A helical minibinder against colicin D

The starting design is a 65-residue helical minibinder that sits against its target, colicin D from Enterobacterales, mainly through its third and fourth helices, with some help from the first. All the complexes described here are modelled, and the binding outcomes are predictions drawn from them rather than measurements.

Target sequence: MGRLRTVSELENLSALSKVPKPPPSEFVNFETRQLQKKFKHAVDFNLSGTPNAEGLKSYEQTLKAHIDDPLTQKIAGKYRWNQDVNHYYNPETKIDVMTKPDGNFISGWKLSETQISDLKGEGNVY

Starting design: QSFEERLEQVGVDEAEFERLIKKFPPKSEAERERIRRYYKQYRLMAIENPDSDALEELEEYLASQ

A model of the two together, with the target as the first chain:
């Protein structure tokens, strides 16, 4: 596999890389009820306001920006009560945003040191 | 220490647990023990990460069962 790539294989990989890749957040579904329930965490994203239509839109946009941030790492793991999730963890901000494997938004907040240790060690947030 | 090792050291507030299962009555002794294990996990989460969200999420999980 290593050094024996054909010119055609390299051109195919290059062609694939030229197609605009959709941002990861386009595969995440933000249900309004879930955004309302989790708006209490918006302060960790430096958002203020209320969960009215405008506030929920800002929260959703901020969650998308977090997920699409180049420093954000996608980690497959677990979240409370043994749920399978994708973690979108940013090591600079310490914020983790979690989605179900099917893409539905669950929650997100700035992790404590203990939560970061669990995430790095086992891929789990409790 | 692993999460499981830390969990073994956590005590249960029996009055709080009884209030929880009155609100979400288990259908069997096996379900009661499962809820007790998740309640103990919540207790550890609250101690290590004093985040008001953990109890609400446990109750949402139990309501969805």
């Amino acid at each position: 596999m290593g050094r024996l790539r054909t010119v055609s294989e390299l051109e195919n990989l290059s062609a694939l890389s030229k197609v605009p890749k959709p941002p990861p957040s386009e595969f995440v579904n933000f249900e309004t009820r879930q955004l309302q329930k989790k708006f209490k965490h918006a302060v960790d994203f430096n958002l203020s306001g209320t969960p009215n239509a405008e506030g929920l839109k800002s929260y959703e946009q901020t969650l998308k920006a977090h997920i699409d941030d180049p420093l954000t790492q996608k980690i497959a793991g677990k979240y409370r009560w043994n749920q399978d999730v994708n973690h979108y963890y940013n090591p600079e901000t310490k914020i983790d945003v979690m989605t179900k494997p099917d893409g539905n938004f669950i929650s997100g907040w700035k992790l404590s040191e203990t939560q970061i240790s669990d995430l790095k060690g086992e891929g789990n947030v409790y | 220490q692993s999460f499981e090792e830390r969990l073994e050291q956590v005590g249960v507030d029996e009055a709080e647990f009884e209030r929880l299962i009155k609100k979400f009555p288990p259908k069997s002794e096996a379900e009661r023990e499962r809820i007790r294990r998740y309640y103990k996990q919540y207790r550890l989460m609250a101690i290590e990460n004093p985040d008001s969200d953990a109890l609400e999420e446990l109750e949402e999980y139990l309501a969805s069962q």

The binder gathers Y38 and M45 from helix 3, and L58 and Y61 from helix 4, around W81, a tryptophan in a target loop. Binder F3 and M45 rest against target Y126. Around these nonpolar contacts runs a charged rim: binder D53, E56 and E57 face target K38, K40 and R80, while binder R6 pairs with target D118.

The first step makes Y42F and E48Q, and the mutant is predicted to bind about as well as the start, which remains the running best. Either ring at binder position 42 only grazes target W81. Further along helix 3, glutamine removes a negative charge near target D118 but loosens the contact with T114, and binder N49 lets go of target S112 and Q115. Relief of repulsion may be offset by those losses.

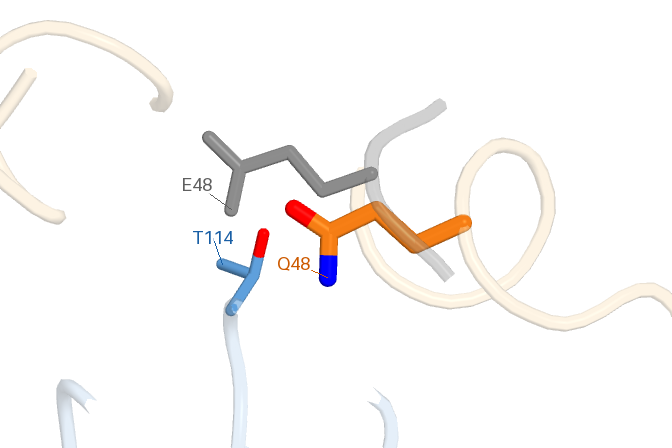
E48Q beside target T114, with the old side chain gray, the new one orange and the target's residues blue. Each close-up shows one of several predicted models, with close polar atoms joined by dashes; the text goes by what most predictions agree on, which may be fewer bonds.

Next come N49Q and Y61F. Against the running best, this variant is predicted to bind tighter, and it takes over. In the loop after helix 3, Q49 trades target S112 and Q115 for W109. F61 keeps target W81 and adds Q83, while binder Y38 and E57 make new contacts with W81. A snugger fit around the tryptophan is plausible, though either mutation could be responsible.

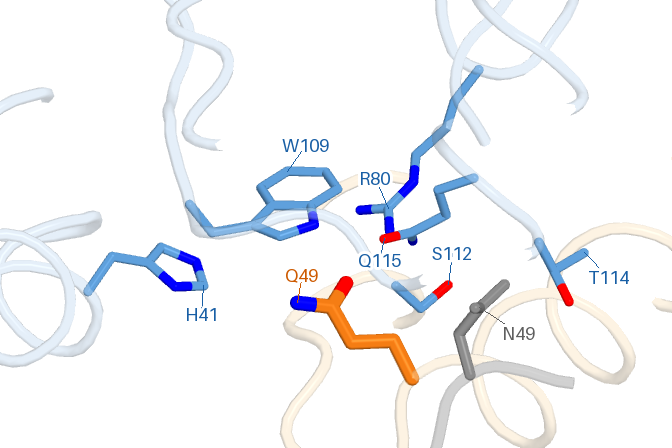
N49Q among target H41, R80, W109, S112, T114 and Q115.

Taken together, M45I and Q49F appear roughly neutral in the model and are not kept. Isoleucine touches the same target residues as methionine, R80, W81 and Y126, and binder Q41 gains a hydrogen bond to the W81 backbone. F49 leaves target W109 to lie against Q115 and Y126. The mutations may each matter little, or their effects may cancel.

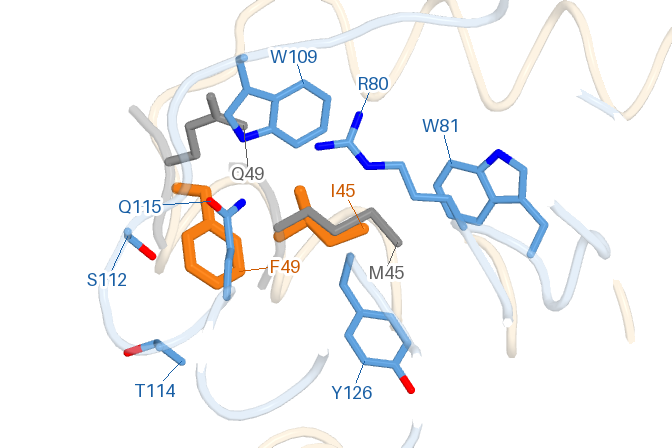
M45I and Q49F with target residues including R80, W81, W109, Q115 and Y126.

The E4A, S64A mutant is expected to bind more avidly than the running best, and both mutations carry forward. These positions, in binder helices 1 and 4, make no lasting target contact before or after, so the interface does not explain the gain. Alanine favors helices and might steady the fold.

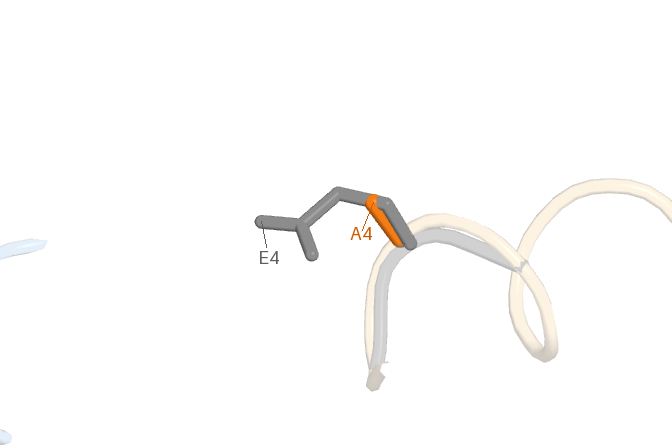
E4A, with no target residue near enough to draw.

With S2I and F61W, predicted binding is about level with the running best, which stays. Binder position 2 only brushes target E122 either way. The larger ring at 61 keeps target W81 but gives up Q83, and binder M45 slips off target R80 and W81 as binder Q41 reaches target Y126. The contacts seem to be reshuffled without net benefit.

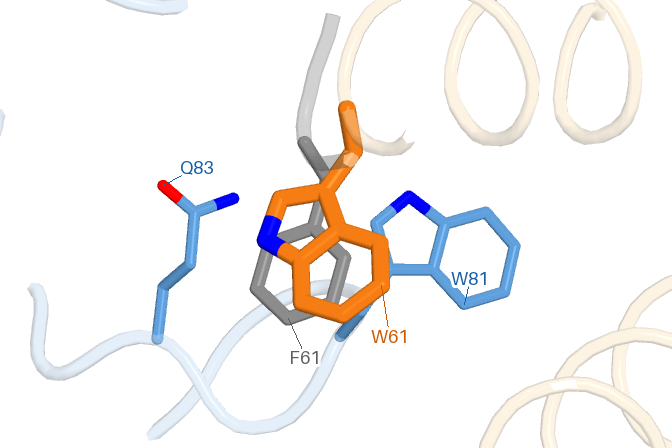
F61W beside target W81 and Q83.

As a pair, F3Y and Q49N are predicted to disfavor binding and are dropped. Y3 lies on target Y126 as phenylalanine does. Binder Q49 now hydrogen-bonds to target Q115 in the running best, and asparagine preserves that bond and adds some packing. The visible loss is elsewhere, a hydrogen bond from binder S52 to target R80, so the mutated residues' own contacts explain little.

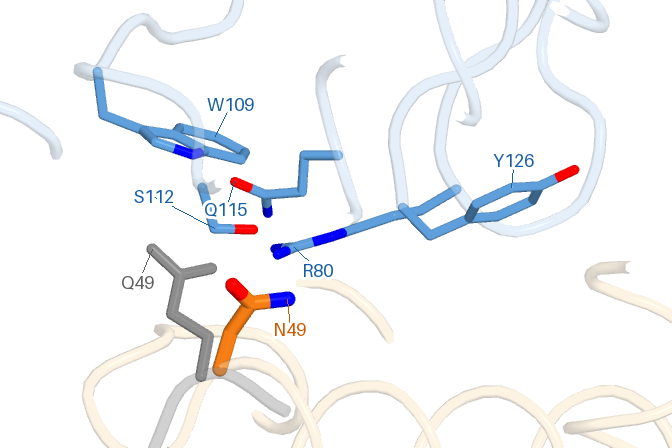
Q49N among target R80, W109, S112, Q115 and Y126.

The F3Y, M45G mutant is expected to bind less avidly than the running best and is set aside. Y3 again keeps target Y126, but glycine has no side chain to lay against target R80 and W81, and it scarcely reaches Y126. The rim rearranges, with binder D51 replacing D53 as a partner of target R80. Lost packing and glycine's poor fit to a helix are both likely costs.

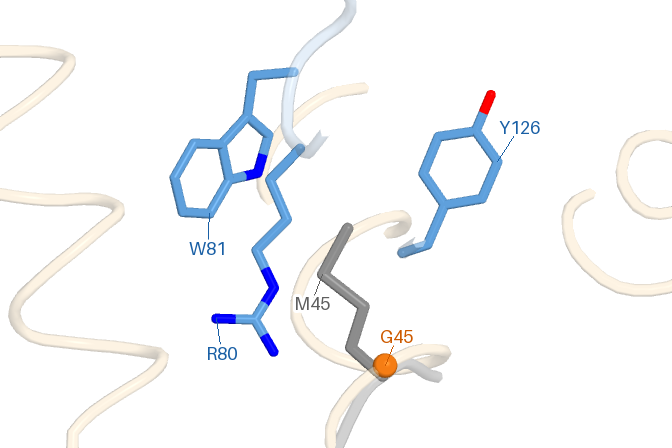
M45G with target R80, W81 and Y126.

Then come E8K and M45I. This variant is predicted to bind far tighter and becomes the running best. I45 covers target R80, W81 and Y126 as methionine does, but its helix 3 neighbors engage more closely: Y38 and Q41 hydrogen-bond to the target's W81 backbone, and Y42 settles against that residue. The stiffer, branched isoleucine may help seat the helix. Yet M45I brings no gain when paired with Q49F, so either F49 masks its benefit or E8K contributes, although position 8 makes no stable target contact with either charge.

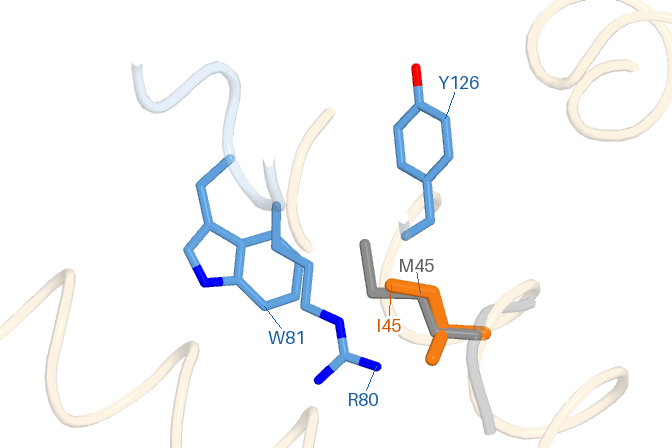
M45I with target R80, W81 and Y126.

Together, Q49V and E57V strongly disfavor binding in the model, and neither is kept. By now binder Q49 hydrogen-bonds to target R80, Q115 and the Y126 backbone, whereas valine merely leans on Q115. On helix 4, E57 forms salt bridges with target K38 and R80 and both hydrogen-bonds to and lies against Y79; V57 touches only W81. Small nonpolar side chains apparently offer too little in exchange for this polar network.

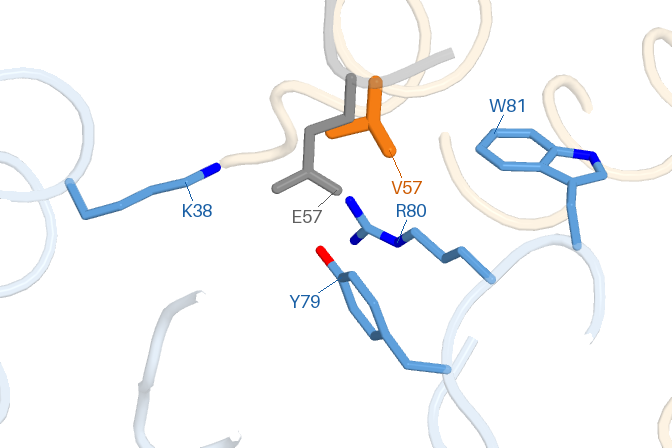
E57V with target K38, Y79, R80 and W81.

The Y38P, F61D mutant is expected to bind far less avidly, leaving the running best in place. Both positions lose hold of the target, taking away aromatic packing on W81, the contact with Q83 and the tyrosine's bond to the W81 backbone. Binder Q41 and Q49 lose hydrogen bonds too. Proline probably distorts helix 3, and a charged aspartate is a poor substitute for a ring beside tryptophan.

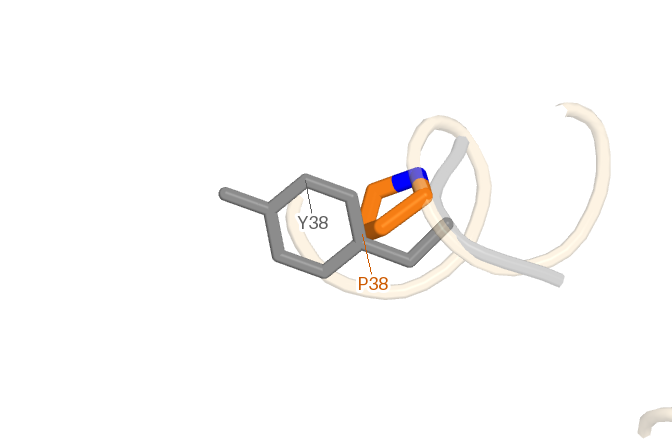
Y38P, with the old binder laid onto the new pose and no target residue near enough to draw.

For F3Y with I45L, the prediction is much weaker binding than the running best, and the pair is discarded. Y3 still meets target Y126, and L45 still meets R80, W81 and Y126, but binder Y38 and Q41 lose their bonds to the W81 backbone. Leucine branches further from the main chain and may seat helix 3 differently. F3Y could share the cost, since every variant carrying it fares worse, though it is never tried alone.

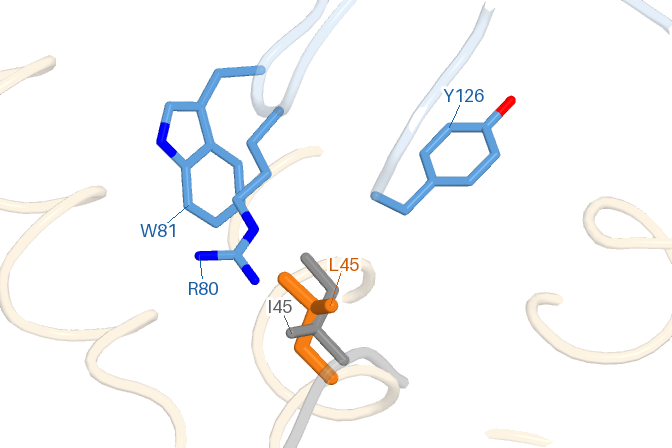
I45L with target R80, W81 and Y126.

In combination, L58Q and E60H are computed to disfavor binding heavily and are not carried forward. On helix 4, L58 supplies nonpolar contact with target W81, and E60 a salt bridge to target K37. Neither replacement holds on to the target, and the bonds from binder Y38 and Q41 to the W81 backbone go as well. The pair seems to damage center and rim at once.

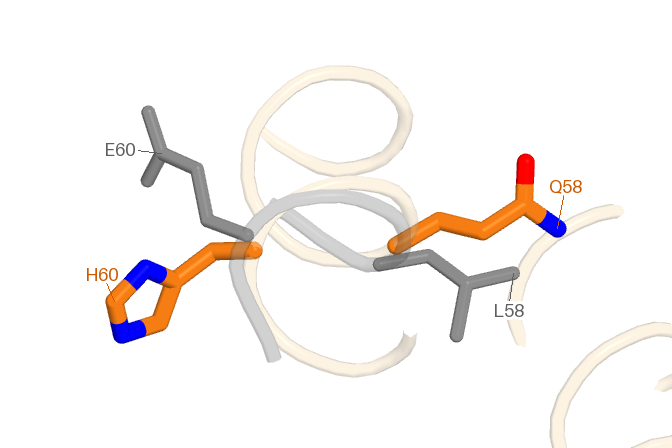
E60H and L58Q, with the old binder laid onto the new pose and no target residue near enough to draw.

The Q49S, E57W mutant is expected to bind much as the running best does, and does not replace it. Serine retains only the hydrogen bond to target R80. Tryptophan gives up the glutamate's salt bridges but spreads across target Y79, W81, Q83 and I106. Binder Y38 and Q41 lose their W81 backbone bonds, and E60 its link to target K37. Broad aromatic packing may repay these polar losses in a way that valine at 57 cannot.

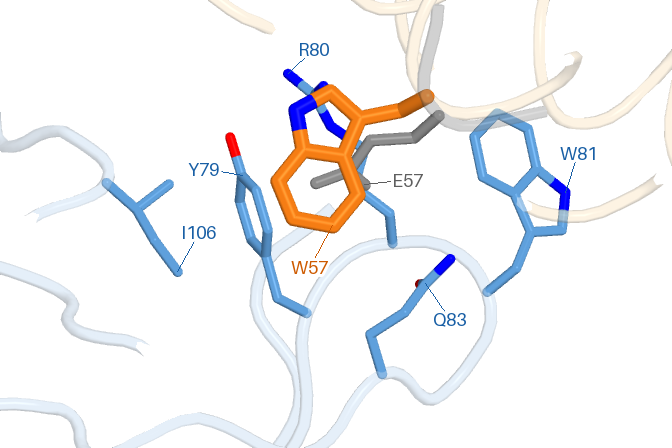
E57W with target Y79, R80, W81, Q83 and I106, the old binder laid onto the new pose.

With R6K and F61L, the variant is predicted to bind far more weakly than the running best, which stands. Beforehand, binder R6 pairs with target D118, and F61 lies against target W81 and Q83. The mutant cannot be placed reliably on the target, so its contacts are unknown. Keeping a positive charge at 6 and a hydrophobic group at 61 is apparently not enough.

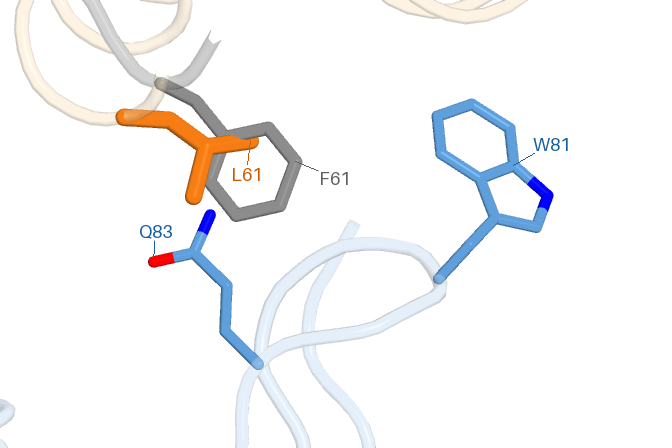
F61L beside target W81 and Q83.

Taken together, Y42W and F61T appear to disfavor binding in the model and are left behind. Both new side chains touch target W81, but threonine misses Q83, and binder Q41 loses its packing and hydrogen bond to W81. A new contact between binder A54 and target R80 does not seem to compensate. W42 may crowd its neighbor, or T61 may be too small.

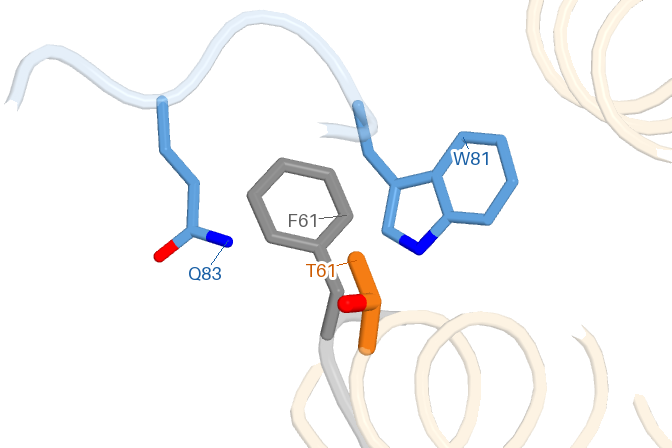
F61T beside target W81 and Q83.

The R6N, I45Y mutant is expected to bind far less avidly than the running best and is not adopted. Short, neutral asparagine loses the salt bridge to target D118. Y45 keeps isoleucine's partners and even hydrogen-bonds to the target's W81 backbone, but binder Y38 and Q41 lose their own bonds there, and Y42 comes away. The bulky ring may be displacing its neighbors, adding to the cost of the lost charge pair.

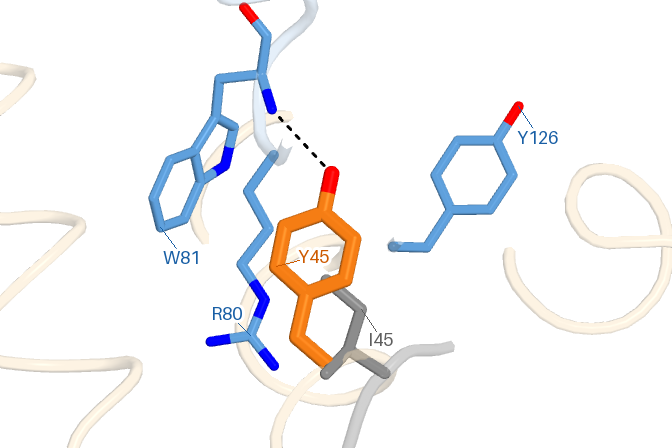
I45Y with target R80, W81 and Y126.

The overall best is the design reached with E8K and M45I, which also carries E4A, N49Q, Y61F and S64A. It is predicted to bind far better than the start, and its interface is modelled with confidence.

Final design: QSFAERLKQVGVDEAEFERLIKKFPPKSEAERERIRRYYKQYRLIAIEQPDSDALEELEEFLAAQ

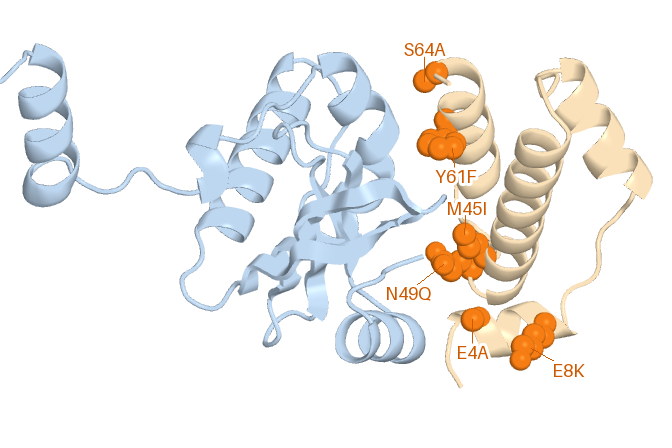
The whole final complex, with the target pale blue, the binder pale orange and the side chains that differ from the start as orange spheres.

What the predictions favor on colicin D is a close, largely nonpolar collar around target W81. The binder supplies it with aromatic rings at 38, 42 and 61, leucine at 58 and isoleucine at 45, while Y38 and Q41 hydrogen-bond to the tryptophan's backbone. Shape seems to count as much as hydrophobicity. Variants with glycine, leucine or tyrosine at 45, or without a ring at 61, all fare worse, as do those with proline at 38 or glutamine at 58, although each comes with a second mutation.

Around that collar, the predictions favor acidic binder residues at 53, 57 and 60 facing target K37, K38 and R80, arginine at 6 for target D118, phenylalanine rather than tyrosine at 3 against target Y126, and glutamine at 49 to reach target R80, Q115 and Y126. A broad aromatic at 57 appears tolerable, but trading the polar contacts at 49 and 57 for small nonpolar side chains is best avoided. Positions away from the interface deserve attention too, since alanines at 4 and 64 together improve predicted binding without any lasting contact with the target.